Target, a thioredoxin family protein from Micrococcales (possibly one domain of it): MEPIKITKENFSAQVPTEGIAILDFWAPWCMPCNQFAPVFEAAASRHSDVVFGKVNTDEQQELAAAFKIRSIPSVIVFRDGIVMYEKAGILNGRTLDTLLESIRTTNMDAVKADINAALAKDA

Starting 63-residue minibinder: QSSEITVIIFAFRNPKDGKTQYLVRVIRRTDDGEREFLFLFPGGIEDIPEPLRKIIREILENQ

The binder's third strand pairs with the target's backbone at Gly81 and Val83. To one side lies a largely nonpolar target surface around Phe11, Leu63, Phe67 and Phe78; to the other, a target helix bearing Ile115, Ala118 and Leu119.

All structures and outcomes here are computed predictions, not measurements. Mutations are in the binder, and each mutant is compared with the parent, the best design so far.

## Phe12→Trp + Phe37→Leu + Glu50→His

Phe12 rests on target Phe11 and Leu63, Phe37 covers target Ile115, Ala118 and Leu119, and Glu50 grazes target Asn116. Predicted affinity is sharply lowered, and the parent stays. No reliable pose emerges; resizing two aromatic residues may spoil the fit on both sides of the site.

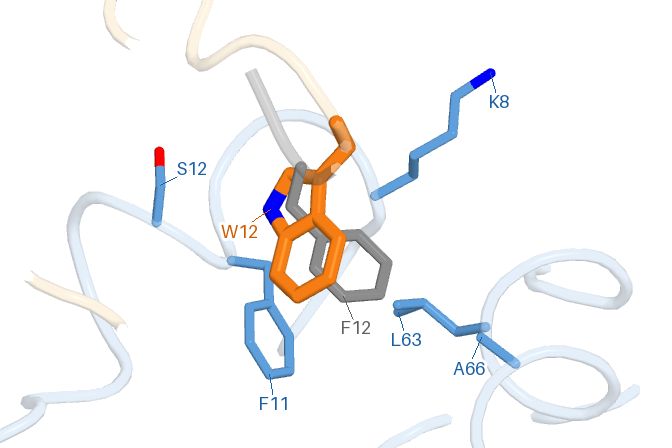
Phe12→Trp overlaid on the parent's pose near target Phe11 and Leu63, with the old side chain gray, the new one orange and target residues blue. Dashes in these pictures mark polar contacts in a single prediction; the description keeps to bonds found in a majority of the models.

## Leu38→Glu + Leu40→Thr + Glu50→Ala

The leucines form the strand pairing, with Leu38 against target Phe67 and Val83, and Leu40 against target Phe11, Thr17 and Phe78. Glu50 skims target Asn116. The modelled interface is far less stable, and the mutant is dropped. It has no dependable pose, plausibly because a carboxylate and a short polar side chain cover nonpolar surface poorly.

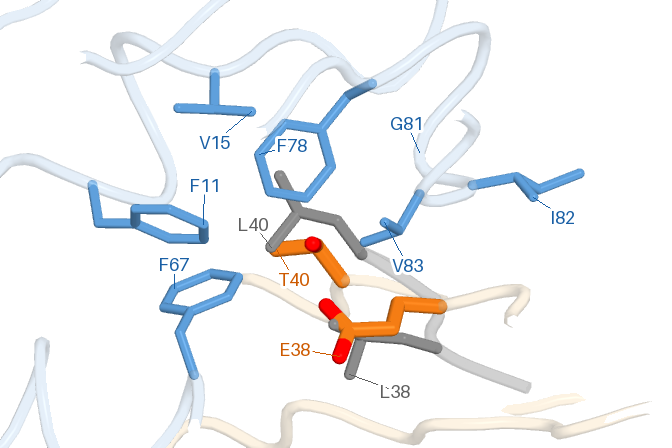
Leu38→Glu + Leu40→Thr with target Phe11, Phe67, Phe78 and Val83.

## Gln21→Ala + Pro51→Ala

Gln21 touches target Ser12 and Thr17 and hydrogen-bonds to the target's Val15 backbone; Pro51, in the binder's helix, meets target Asn116. Predicted affinity climbs, making this the parent. Ala21 sits against target Phe11 and Ser12, while Ala51 only brushes Asn116. Binder Phe12, Asn14 and Val26 gain contacts, so the smaller residues may let the binder settle closer.

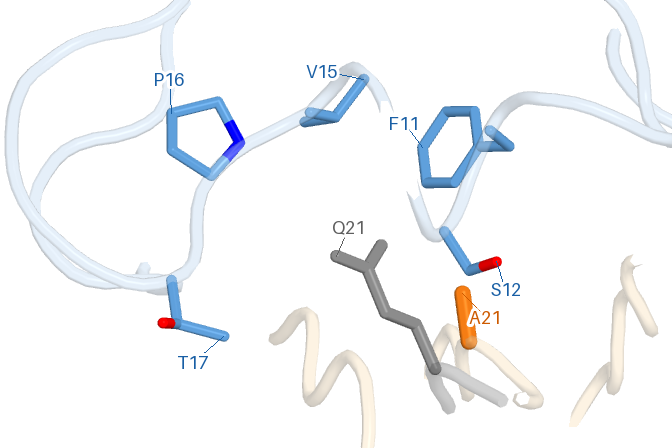
Gln21→Ala with target Phe11, Ser12, Val15 and Thr17.

## Asn14→Lys + Phe37→Gln

Asn14 touches target Glu9, and Phe37 lies on the target's Ile115 helix. Predicted binding is greatly diminished, so neither mutation is kept. No pose is trustworthy. Glutamine is probably a poor substitute for a ring on this hydrophobic patch, though Lys14 may also contribute.

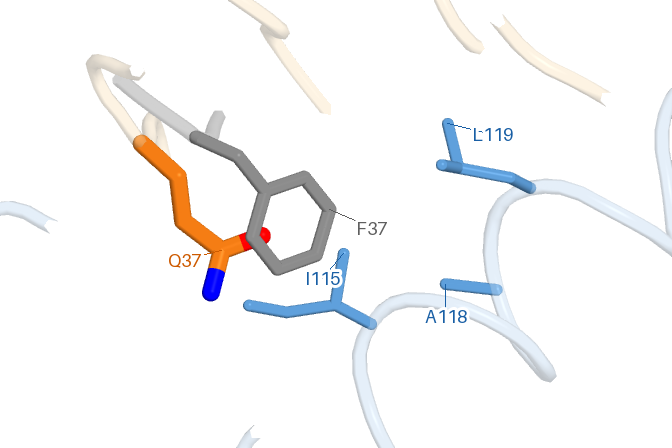
Phe37→Gln with target Ile115, Ala118 and Leu119.

## Pro15→Lys + Val26→Ala

Pro15, in a loop, contacts target Glu9; Val26, on the second strand, contacts target Leu119. The pair appears to impair modelled binding severely and is discarded. Ala26 still reaches Leu119, but Lys15 finds no lasting partner and binder Asn14 also leaves Glu9. A looser loop or weaker strand could be responsible.

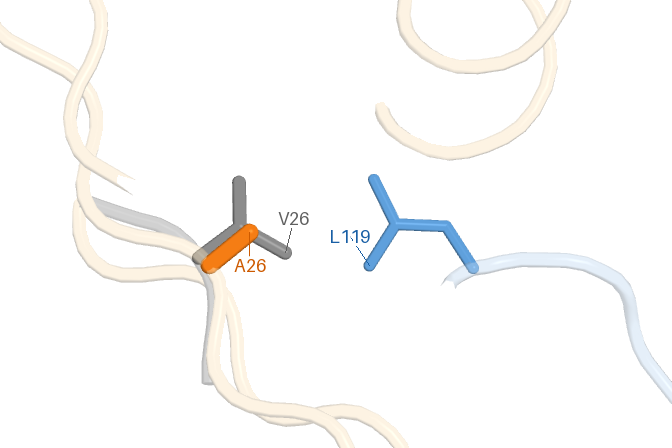
Val26→Ala with target Leu119.

## Leu40→Lys + Pro42→Asn

Leu40 now lies against target Phe11, Val15, Phe78 and Gly81, and Pro42 against target Thr17. The mutations leave a stronger predicted binder, the new parent. Lys40 keeps the strand pairing and most of the packing, adding hydrogen bonds to the target backbone at Ser12 and Val15. Asn42 also bonds to the Ser12 backbone. Lysine likely fits because its hydrocarbon stem covers the rings while its amine reaches backbone oxygens.

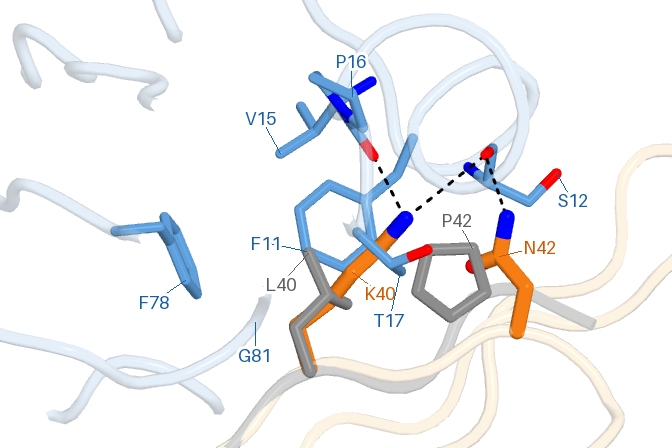
Leu40→Lys + Pro42→Asn with target Phe11, Ser12, Val15 and Phe78.

## Arg25→Ile + Phe37→Leu

Arg25 forms a salt bridge with target Glu86 and bonds to the target's Phe67 backbone, close to the like-charged target Lys68. Phe37 covers the target's Ile115 helix. Predicted affinity is much lower, and the parent stands. No credible pose remains. Isoleucine cannot make arginine's polar bonds, but Phe37 is the common suspect: every mutant replacing it loses its pose.

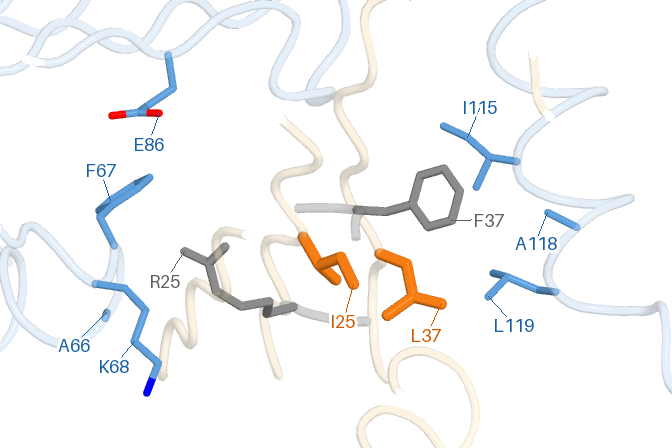
Arg25→Ile + Phe37→Leu with target Phe67, Glu86, Ile115 and Leu119.

## Asp47→Asn + Leu52→Ala

Loop residue Asp47 has no steady target partner, and Leu52 grazes target Leu119. The modelled interface is plausibly more stable, and both mutations carry forward. The new residues make only light contact, but binder Pro49 now meets target Ile82 and Lys112. Removing a negative charge near target Asp80, or bulk from the helix, may let the loop approach.

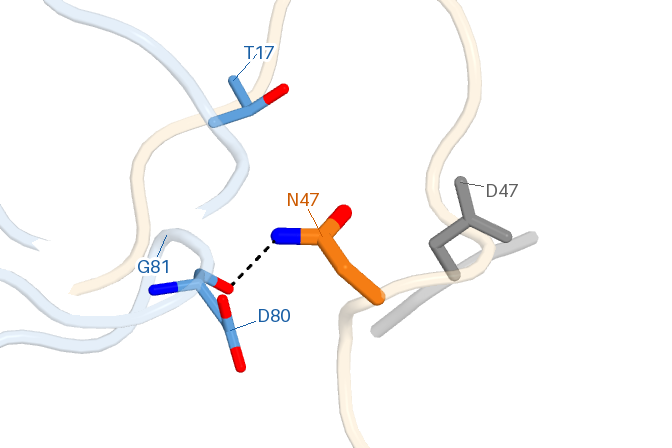
Asp47→Asn with target Thr17, Asp80 and Gly81.

## Asn14→Ser + Ile55→Tyr

Asn14 rests on target Glu9 and Ile55 on target Leu119. Predicted affinity is roughly preserved, and the parent is retained. Both replacements touch these partners only lightly, suggesting that neither contact is critical.

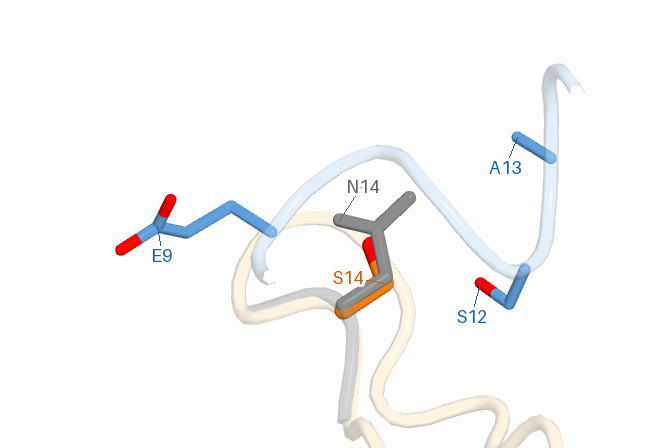
Asn14→Ser with target Glu9, Ser12 and Ala13.

## Asp17→Thr + Lys19→Glu + Ile59→Ala

Lys19 brushes target Ser12; Asp17 and Ile59 have no consistent target contact. Predicted binding is enhanced, and this becomes the parent. Glu19 sits more firmly against Ser12 while the other two stay clear, which does little to explain the gain.

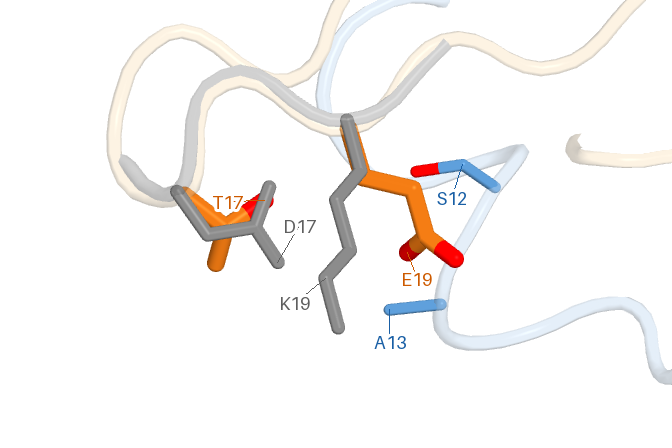
Asp17→Thr + Lys19→Glu with target Ser12 and Ala13.

## Asn47→Phe + Ala51→Leu

Asn47 skims target Thr17, Glu18, Asp80 and Lys112, and Ala51 meets target Asn116 through packing and a backbone hydrogen bond. The pair appears to impair predicted binding and is not kept. Contacts actually grow: Phe47 lies on Thr17, Glu18 and Asp80, and Leu51 adds target Leu119 and Ala120. Covering acidic groups with a nonpolar ring may cost more than the packing returns.

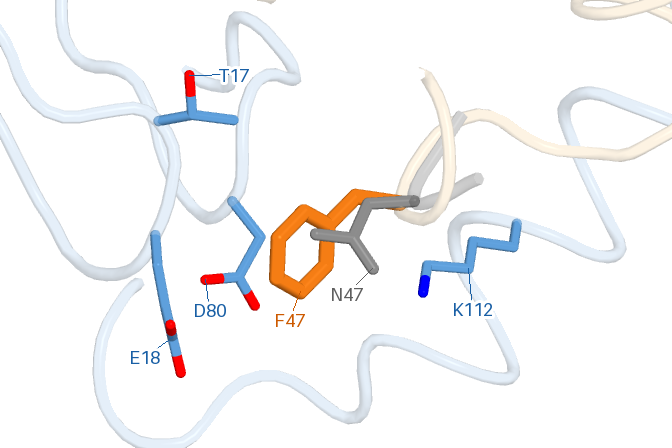
Asn47→Phe with target Thr17, Glu18, Asp80 and Lys112.

## Phe12→Met + Ala21→Phe

Phe12 spans target Lys8, Phe11, Glu62, Leu63 and Ala66, with Ala21 alongside on target Phe11 and Ser12. The result is a far weaker predicted binder, and the parent stays. Met12 retains only Glu62 and Leu63, while Phe21 extends to Leu63. The relocated ring apparently cannot replace the original, and may crowd the pocket.

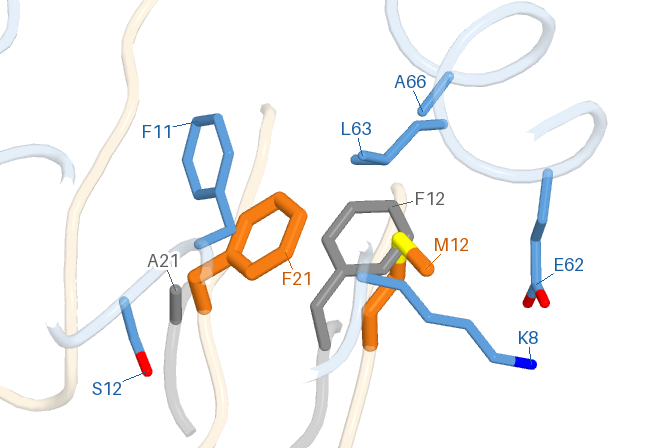
Phe12→Met + Ala21→Phe with target Phe11, Glu62, Leu63 and Ala66.

## Ile48→Leu + Ile55→Leu

Ile48 grazes target Gly81, and Ile55 leans on target Leu119. Predicted affinity is neither clearly raised nor lowered, so the parent is unchanged. The leucines make much the same contacts, as might be expected of isomers at the interface's edge.

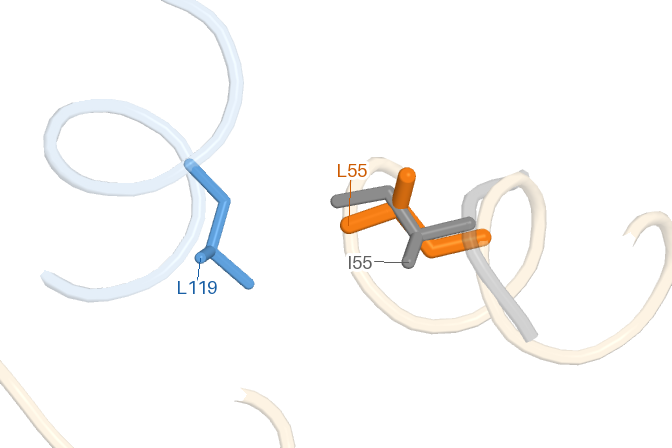
Ile55→Leu with target Leu119.

## Arg13→Pro + Ile45→Pro + Ile48→Leu

Arg13 brushes target Lys8 and Glu9, Ile45 has no steady partner, and Ile48 skims target Gly81. The modelled interface is plausibly more stable, and all three carry forward. The mutated residues' contacts hardly change, and binder Arg25 even loses its salt bridge to target Glu86. Contacts do not explain the gain; the prolines may stiffen the binder in a suitable shape.

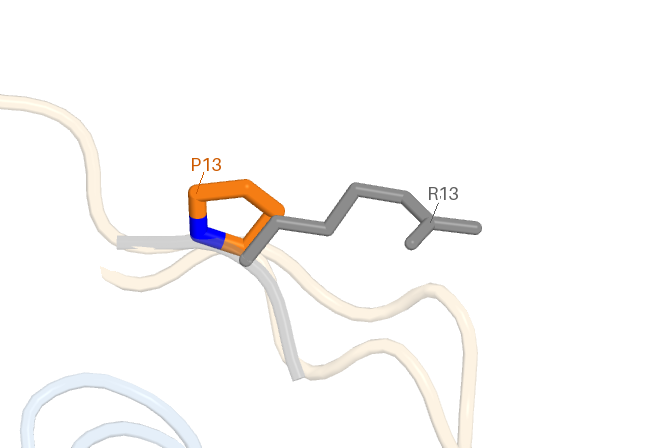
Arg13→Pro, with no target residue near enough to draw.

## Pro13→Leu + Ala21→Phe + Ile55→Trp

Pro13 grazes target Lys8 and Glu9, Ala21 meets target Phe11 and Ser12, and Ile55 meets target Leu119. Predicted affinity slips, and the mutant is set aside. Trp55 bonds to the Leu119 backbone and Phe21 spreads to target Lys8 and Leu63, but binder Phe12 loses target Phe11 and binder Leu23 loses target Ala66. Phe21 again may be displacing its neighbours.

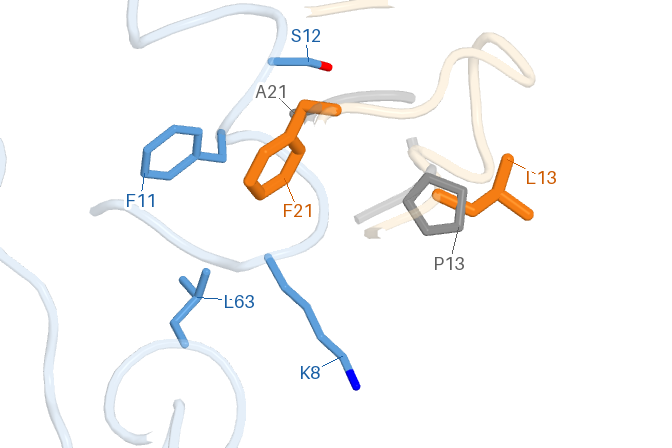
Pro13→Leu + Ala21→Phe with target Lys8, Phe11, Ser12 and Leu63.

## Lys40→Arg + Pro49→Ser + Ala52→Leu

Lys40 lies along target Phe11, Val15, Thr17 and Phe78. Pro49 contacts target Ile82, Lys112 and Ile115, and Ala52 skims target Asn116 and Leu119. Predicted binding is greatly diminished, and the parent stands. Arg40 keeps most of lysine's interactions, but Ser49 and Leu52 make no steady contact, and binder Glu50 loses its backbone bond to Asn116. The start of the binder's helix probably loses its footing.

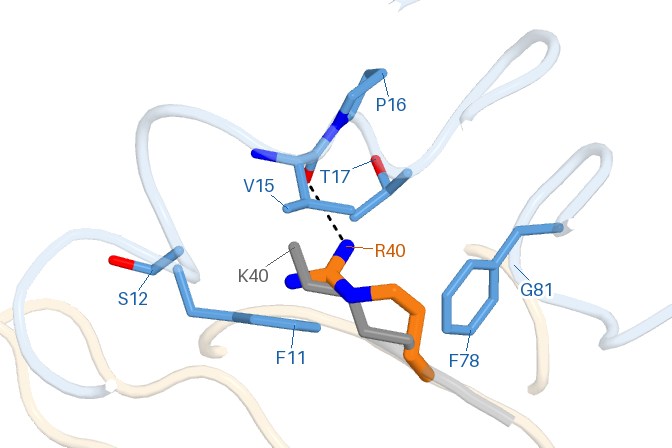
Lys40→Arg with target Phe11, Val15, Thr17 and Phe78.

## The resulting design

The best design overall is the mutant that added Arg13→Pro + Ile45→Pro + Ile48→Leu. It has a confidently modelled interface and is predicted to bind far better than the start.

Final sequence: QSSEITVIIFAFPNPKTGETAYLVRVIRRTDDGEREFLFKFNGGPENLPEAARKIIREALENQ

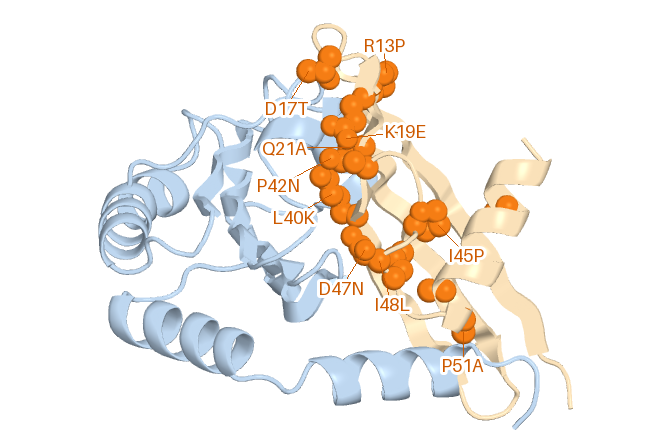
The final complex, target pale blue and binder pale orange, with side chains that differ from the start as orange spheres.

## What the predictions favor

No mutation was tested alone, so these preferences are inferred. The predictions favor a strand paired with target Gly81 and Val83, flanked by hydrophobic binder residues: Phe12 on target Phe11 and Leu63, Leu23 and Leu38 on target Phe67, and Phe37 and Phe39 on target Ile115. Binder position 40 suits a long side chain such as lysine, which both packs and bonds to the target backbone, with Asn42 bonding nearby. At the rim, binder Arg35 and Glu36 pair with target Asp114 and Lys68.

Small residues are favored at binder positions 21, 51 and 52, neutral asparagine at 47, and prolines at 13, 15, 45 and 49; position 55 is fairly tolerant. Avoid replacing Phe12 or Phe37, putting an acid at 38, or adding a ring at 21 or 47, even where it makes more contacts.